Swapping residues in an antibody Fv against bacterial ribosomal protein bS16

The surface covered by this antibody Fv lies mostly along helices of the small ribosomal subunit protein bS16 from Bacteria, with a few loop residues at its edges. It is a strongly charged surface, where acidic and basic side chains alternate, and between them lie greasy patches formed by methionine, leucine, isoleucine and tyrosine. A good partner therefore has to answer charge with charge and also cover the greasy patches. Every structure and every outcome described here was computed from predicted models, and none was measured.

Target, bS16: MVKIKLRRMGKKKEPSFRLIVIDGRKQPKSSYIESLGYYNPRSEKENLSVDMERLEYWLRNGAQPTESVKNLINKLKSKEVTQ

Starting design, VH and VL: VH: QVQLQQSGAELVKPGASVKLSCKASGYTFTKYFMYWVKQRPGQGLEWIGEIAPRRGTTNFNEKFKSKATLTVDKSSSTAYMQLSSLTSEDSAVYYCTRSLTFEYWGQGTLVTVSA VL: DIQMTQSPASLSVSVGETVTITCRASENISESLAWYQQKQGKSPQLLVYAANSLADGVPSRFSGSGSGTQYSLKINSLQSEDFGSYYCQHYYKWTLTFGGGTKLEIK

Predicted starting complex, target first:
């Protein structure tokens, strides 16, 4: 099962995340199929960058977003509506 | 605020062509696919096709491949759909909509094909 | 092309009831399935993607489920604002196909 997940990077107090496509049977820190972008929740500028064309490609090929990715998507869409 | 503003209703004759517009605002136009959807009166939804505005690449429902042409103007953040060789079967509301997980729909454009 | 068979075509129900709408694909679509709501005279709105992921702002009384070829949308404790039409849509691979729709009417 191919998954779309957030992979934790950076330090405990300054977390950053890479949005990745990975074989769901592999260990959390193993190599990934593709990087779709990043999410840096504490960054004041450009705290999210996602290649939407590649995200859609993987969704159309049966990749399953994890709960954390779903929550990120919903959070970001909510910000667009209220801005 | 995300907004997709579609052009006004069209009354056209059979055999003519029409070009519909969908102006995007409130987001980076080139980041997202734009889809087009047809809905005949009292009927369901049909996917026509999609365009990736960054490169202008398209993908179509085979049913509409010879009927619809999709383009964009990046400088005005506007997507266009041209429908050719119109018949009464083309009378419908046409929607533009932004990609899957970040979806947003235009208000629709009514096209009426009448002799 | 992948065919989507949606049932029922219409339902007449009362506020507070629980409703289930189903969608069957002619082949495995690997959970690449969305549900849309369309109120009379309005544009459709996304409810669910990836078979079970609620879109932003969608009330928790909505839930999607299913895998392979069979999928469902469930509405618990129906509210008056939930009446309208519902469509499933696969987005598997290079094509997108909507189901025929379900009209949900007040009893």
């Amino acid at each position: 099962m191919v998954k779309i997940k957030l992979r934790r990077m950076g330090k405990k107090k300054e977390p950053s995340f890479r949005l990745i496509v990975i074989d769901g049977r592999k260990q959390p820190k193993s190599s990934y199929i593709e990087s779709l972008g990043y999410y840096n929740p504490r960054s004041e500028k450009e705290n999210l960058s996602v290649d939407m064309e590649r995200l859609e490609y993987w969704l159309r090929n049966g990749a399953q977003p994890t709960e954390s990715v779903k929550n990120l998507i919903n959070k970001l869409k909510s910000k667009e509506v209220t801005q | 605020q995300v907004q997709l503003q579609q052009s006004g209703a069209e009354l056209v004759k059979p055999g003519a062509s029409v070009k519909l517009s969908c102006k995007a605002s409130g987001y980076t136009f080139t980041k997202y696919f734009m889809y087009w959807v047809k809905q005949r009166p009292g009927q369901g939804l049909e996917w026509i096709g999609e365009i990736a505005p960054r490169r202008g690449t398209t993908n179509f429902n085979e049913k509409f491949k010879s009927k619809a042409t999709l383009t964009v103007d990046k400088s005005s953040s506007t997507a266009y759909m041209q429908l050719s060789s119109l018949t009464s079967e083309d009378s419908a509301v046409y929607y533009c909509t932004r990609s899957l997980t970040f979806e947003y729909w235009g208000q629709g454009t009514l096209v009426t094909v009448s002799a | 092309d992948i065919q989507m068979t949606q049932s029922p075509a219409s339902l007449s129900v009362s506020v507070g009831e629980t409703v289930t709408i189903t969608c069957r694909a002619s082949e495995n679509i690997s959970e690449s399935l969305a549900w849309y709501q369309q109120k009379q005279g309005k544009s459709p709105q996304l409810l669910v993607y990836a078979a079970n992921s609620l879109a932003d702002g969608v009330p928790s009384r909505f839930s999607g489920s299913g895998s392979g070829t069979q999928y469902s949308l469930k509405i618990n404790s129906l509210q008056s604002e939930d009446f309208g039409s519902y469509y499933c849509q696969h987005y598997y691979k290079w094509t997108l196909t909507f189901g025929g729709g379900t009209k949900l009417e007040i009893k």

Residues are numbered sequentially along each chain. In the starting model, VH Glu50 and Arg54 formed salt bridges with target Arg60 and Glu53, while VL residues reached target Arg60, Lys70 and Asn74. Each trial below altered the working design, meaning the best predicted so far, and a trial's swaps were carried forward only if they improved on it.

The first trial made one swap in CDR-H3, VH Phe102 to Leu. It was predicted to stabilize the complex, and Leu102 entered the working design. Phe102 had rested against target Met52, Ile73, Leu76 and Lys77, and Leu102 touched the same four residues. The salt bridge from VH Glu103 to target Lys77 was lost in the new model, so the contacts do not explain the gain. They show only that a smaller greasy side chain could still cover this patch.

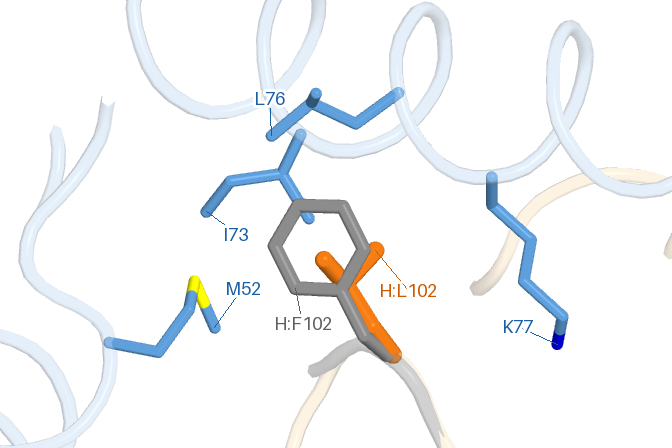
Close-up of VH Phe102 to Leu near target Met52, Ile73, Leu76 and Lys77, with the old side chain in gray, the new one in orange and the target's residues in blue. Only one of the repeated predictions is pictured each time, with dashes for its possible hydrogen bonds; the text follows the consensus of the predictions, so the two can differ.

The second trial paired VH Glu50 to His, in CDR-H2, with VL Ser30 to Gly, in CDR-L1. Together they were predicted to destabilize the complex strongly, and the working design stood. Glu50 had held target Arg60 in a salt bridge, whereas His50 made only faint contact with it. Position 30 touched target Gly62 and Gln64 lightly before and after. The likeliest reason is the loss of a negative charge facing a positive one, though the pair was not separated.

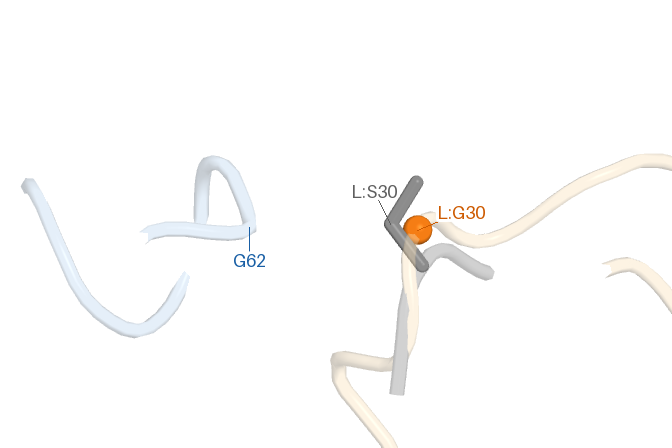
Close-up of VL Ser30 to Gly, with target Gly62.

Next came a single swap in CDR-L3, VL Leu96 to Tyr. The complex was predicted to be destabilized, to a plain rather than a large degree, and Leu96 stayed. Leu96 had lain against target Arg60. Tyr96 did so too and added a hydrogen bond to it, so a gain in listed contacts did not bring a gain in predicted stability. Perhaps the bulkier ring fitted less well there.

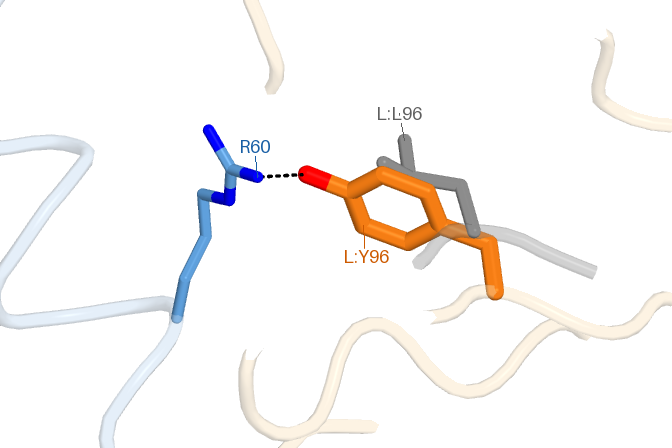
Close-up of VL Leu96 to Tyr, with target Arg60.

Position 96 changed again in the fourth trial, this time VL Leu96 to Pro, alongside VL Leu54 to Phe in CDR-L2. This pair was predicted to be strongly destabilizing and was dropped. Phe54 gained a hydrogen bond from its backbone to target Asn74, but Pro96 lost the contact with target Arg60. The whole pose also shifted, and the salt bridge from VH Arg98 to target Glu80 disappeared. Proline's short, rigid side chain may reach Arg60 poorly, but the two swaps cannot be told apart.

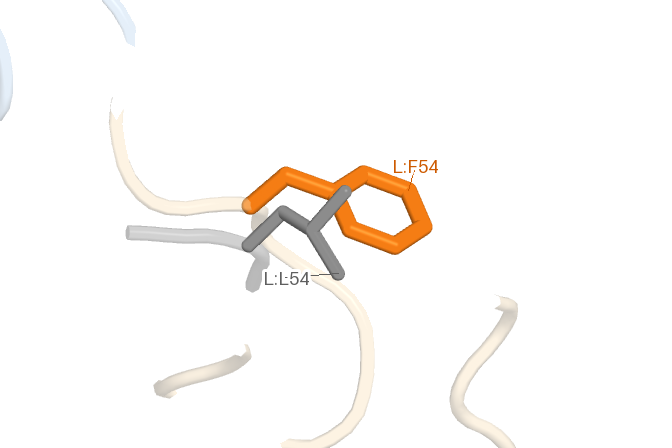
Close-up of VL Leu54 to Phe, where no target residue is close enough to be drawn.

The fifth trial joined VH Glu103 to Ile, in CDR-H3, with VL Tyr91 to Asn, in CDR-L3. A large destabilization of the complex was predicted, so neither was kept. Glu103 had made a backbone hydrogen bond to target Lys77, and Tyr91 had lain against target Leu59 and Arg60. The model of the variant was too uncertain to show what replaced these contacts. One plausible factor is the loss of an aromatic ring at position 91.

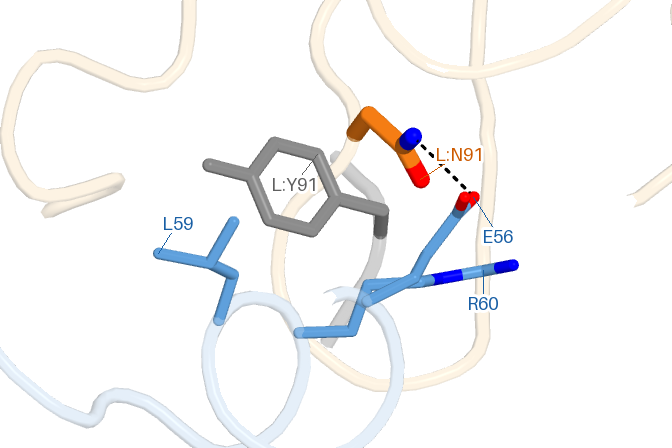
Close-up of VL Tyr91 to Asn, with target Glu56, Leu59 and Arg60.

VL Glu31 to Lys, in CDR-L1, was then tried alone. It was predicted to leave the stability of the complex about unchanged, and Glu31 was retained. Glu31 had only grazed target Gln64. Lys31 lay more fully against it, while VL Leu96 lost its contact with target Arg60. Gln64 is uncharged, which may be why reversing the charge mattered little.

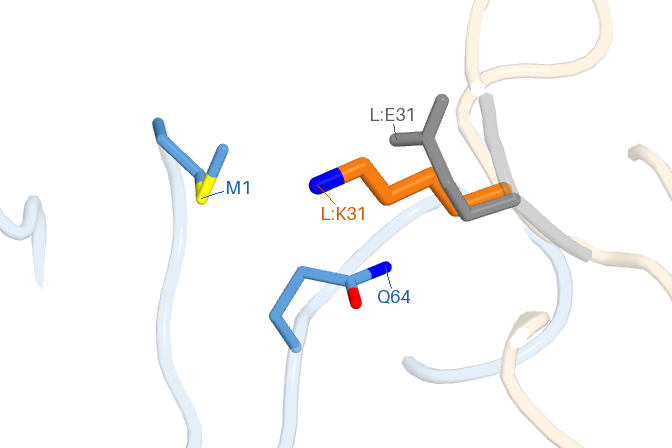
Close-up of VL Glu31 to Lys, with target Met1 and Gln64.

In the seventh trial, VL Ser32 to Thr, in CDR-L1, accompanied VL Tyr49 to Asp, in the framework. The complex was predicted to be strongly destabilized, and the working design was unchanged. Ser32 had made slight contact with target Leu59 and Gly62, and Tyr49 had covered target Ile73. No reliable placement emerged for either new residue. Giving up an aromatic ring beside a greasy isoleucine is a likely cost, though Thr32 may have contributed.

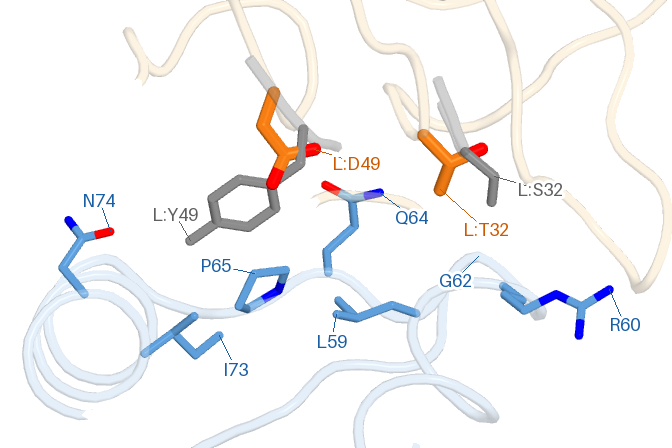
Close-up of VL Ser32 to Thr and Tyr49 to Asp, with target Leu59, Arg60, Gly62, Gln64, Pro65, Ile73 and Asn74.

Two CDR-L3 swaps followed, VL Tyr91 to Trp and VL Leu96 to Met. As a pair they were predicted to stabilize the complex, and both were carried forward. Tyr91 had lain against target Leu59 and Arg60. Trp91 kept both contacts, and added a side-chain hydrogen bond to the backbone of Leu59 and a backbone hydrogen bond to Arg60. Met96 still covered Arg60, as Leu96 had. The larger aromatic surface of Trp probably helped, but the share due to each swap is unknown.

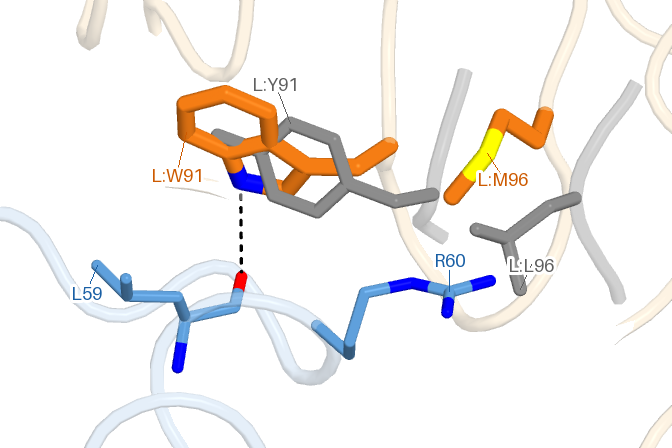
Close-up of VL Tyr91 to Trp and Leu96 to Met, with target Leu59 and Arg60.

The ninth trial combined VH Phe33 to Asn, in CDR-H1, with VL Trp94 to Gly and VL Thr95 to Ser, both in CDR-L3. The trio was predicted to destabilize the complex strongly and was set aside. Phe33 had covered target Glu53 and Glu56, and Trp94 had covered target Tyr57 and Arg60. Asn33 lost its contacts, Gly94 kept only a trace of Arg60, and the pose moved. The loss of two aromatic side chains at once is a reasonable explanation, though not a proven one.

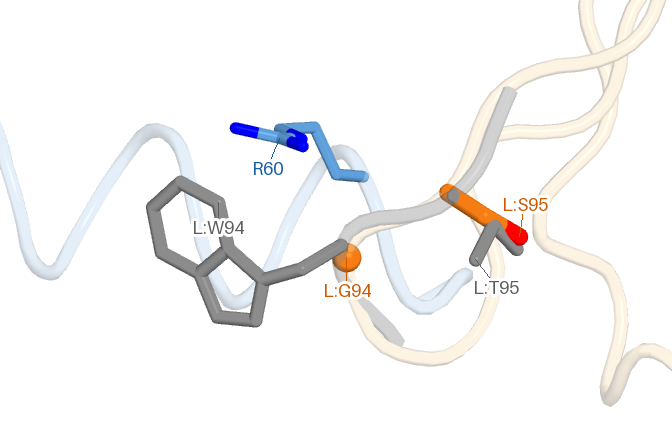
Close-up of VL Trp94 to Gly and Thr95 to Ser, with target Arg60 and the old binder laid onto the new pose.

VH Leu102 to Met, VL Asn52 to Asp and VL Trp94 to Leu were tried together next. This set, too, was predicted to be strongly destabilizing, and the working design stayed as it was. Asp52, in CDR-L2, gained a salt bridge with target Lys70. Met102, however, lost the whole greasy patch that Leu102 had covered, and Leu94 gave up target Tyr57 while keeping its backbone hydrogen bonds to Arg60. One new salt bridge apparently did not make up for the lost greasy contact.

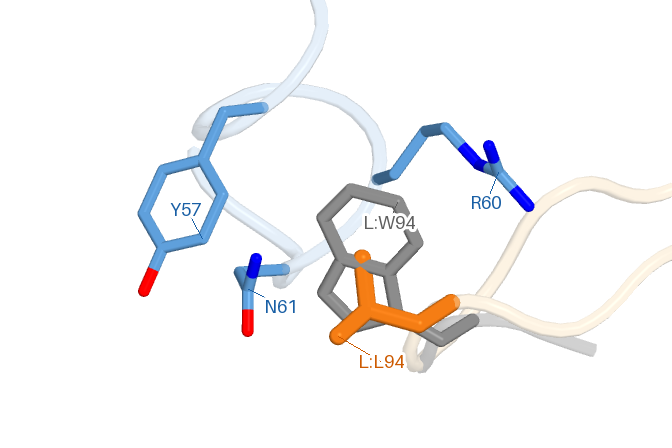
Close-up of VL Trp94 to Leu, with target Tyr57, Arg60 and Asn61.

The eleventh trial changed VH Ser99 to Gly and VH Leu100 to Trp, both in CDR-H3, and VL Ser30 to His, in CDR-L1. It was predicted to stabilize the complex, and all three swaps joined the working design. Gly99 lost the hydrogen bond that Ser99 had made to target Glu56. Trp100 kept its backbone hydrogen bond to Glu56 and spread over target Met52, Leu59 and Ile73, while His30 lay against target Gln64. The broad aromatic surface of Trp over greasy neighbors is the likeliest source of the gain, although the three were not tested apart.

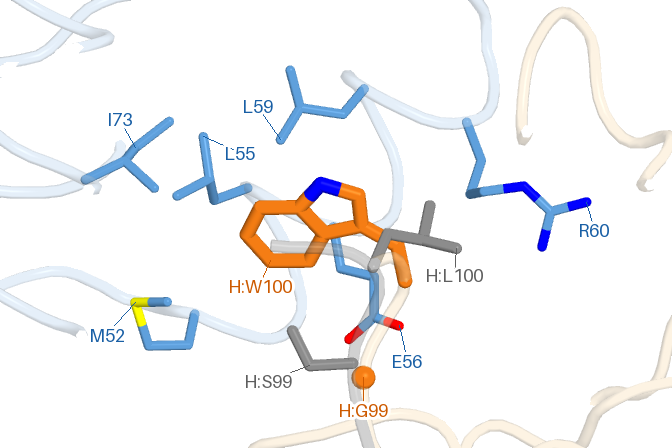
Close-up of VH Ser99 to Gly and Leu100 to Trp, with target Met52, Leu55, Glu56, Leu59, Arg60 and Ile73.

VL Tyr92 to Asp, in CDR-L3, was tested alone. The swap was predicted to destabilize the complex strongly, so Tyr92 remained. Its ring had lain against target Gly62, and the variant's model gave no dependable position for Asp92. A small charged side chain probably cannot replace the surface of that ring.

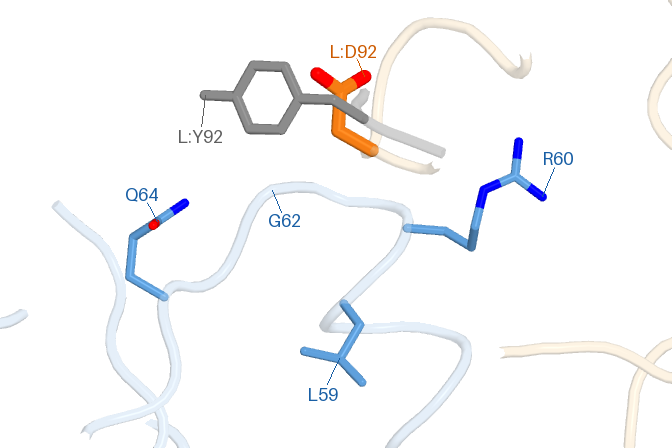
Close-up of VL Tyr92 to Asp, with target Leu59, Arg60, Gly62 and Gln64 and the variant laid onto the earlier design's pose.

The next trial made VH Glu103 to Asp, VL Trp91 to Tyr and VL Trp94 to Leu. Predicted stability was about the same, so the working design kept its original three residues. Asp103 preserved the salt bridge with target Lys77, as expected of a side chain with the same charge. Tyr91 kept the backbone hydrogen bond to target Arg60 but lost the side-chain packing, and Leu94 lost target Tyr57. New contacts from VH Tyr32 to target Glu80 may have offset these losses.

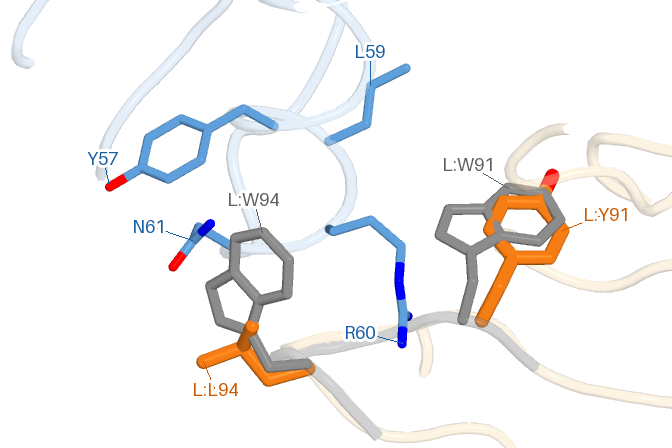
Close-up of VL Trp91 to Tyr and Trp94 to Leu, with target Tyr57, Leu59, Arg60 and Asn61.

VL Tyr49 to Lys returned to the framework position, this time alone. It was predicted to be strongly destabilizing and was not kept. In the working design Tyr49 made a hydrogen bond to target Asn74 and lay against Asn74 and Lys77, while Lys49 could not be placed with confidence. Losing the aromatic ring is the likely cause, and it would suit the earlier result with Asp as well.

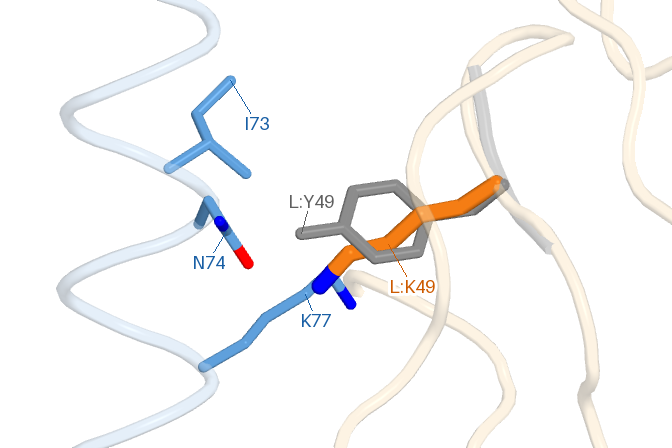
Close-up of VL Tyr49 to Lys, with target Ile73, Asn74 and Lys77 and the variant laid onto the earlier design's pose.

The fifteenth trial put together VH Lys31 to Pro, in CDR-H1, VH Asn59 to Lys, in CDR-H2, and VH Tyr104 to Gln, in CDR-H3. The complex was predicted to be strongly destabilized, and the working design held. Pro31 kept the backbone hydrogen bond to target Glu53. Lys59 and Gln104 lost only the light contacts that Asn59 had made with target Arg60 and Tyr104 with target Glu80 and Val81. These changes are too small to explain so large an effect.

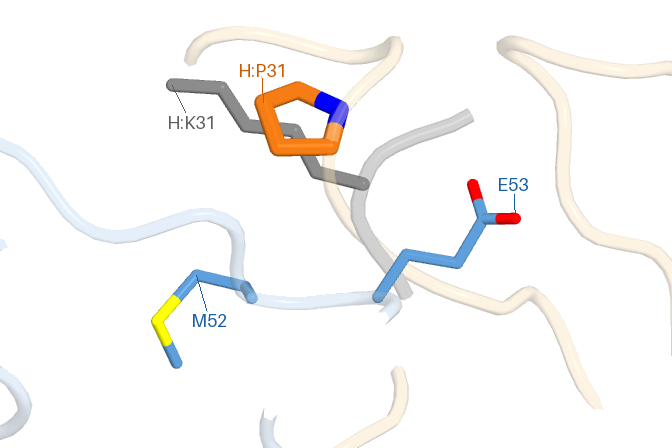
Close-up of VH Lys31 to Pro, with target Met52 and Glu53.

The best design overall was therefore the one from the eleventh trial, predicted to be far more stable in complex than the start. It carries Gly99, Trp100 and Leu102 in VH, and His30, Trp91 and Met96 in VL.

Final design, VH and VL: VH: QVQLQQSGAELVKPGASVKLSCKASGYTFTKYFMYWVKQRPGQGLEWIGEIAPRRGTTNFNEKFKSKATLTVDKSSSTAYMQLSSLTSEDSAVYYCTRGWTLEYWGQGTLVTVSA VL: DIQMTQSPASLSVSVGETVTITCRASENIHESLAWYQQKQGKSPQLLVYAANSLADGVPSRFSGSGSGTQYSLKINSLQSEDFGSYYCQHWYKWTMTFGGGTKLEIK

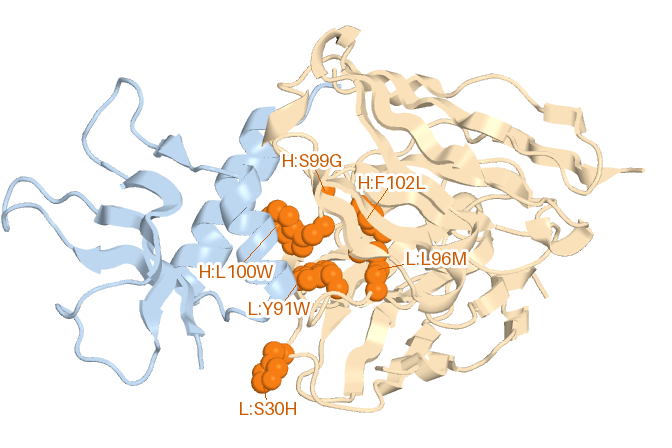
The whole final complex, with the target in pale blue, the binder in pale orange and the side chains that differ from the start shown as orange spheres.

What this target wants, as far as the predictions show, is aromatic surface framed by matched charges. They favor Tyr at VL 49 and 92, where single swaps to a charged residue were costly. They also favor an aromatic residue at VL 91 and Trp at VH 100, though those gains came in combinations. At VH 102, Leu did better than Phe when tested alone, and Met appeared only in a failing set. VL 96 suits Leu or Met better than Tyr, and Pro fared badly in company. Trp at VL 94 makes many contacts, yet Leu was tolerated in one combination, so it may not be essential.

For charge, the predictions favor an acid at VH 50 facing target Arg60 and at VH 103 facing target Lys77, where Asp seemed an acceptable stand-in for Glu. VH Arg54 and Arg98 pair with target Glu53 and Glu80, but neither was varied. The things to avoid are removing these acids, trading buried rings for small or charged side chains, and counting on one added polar contact to repay lost greasy cover.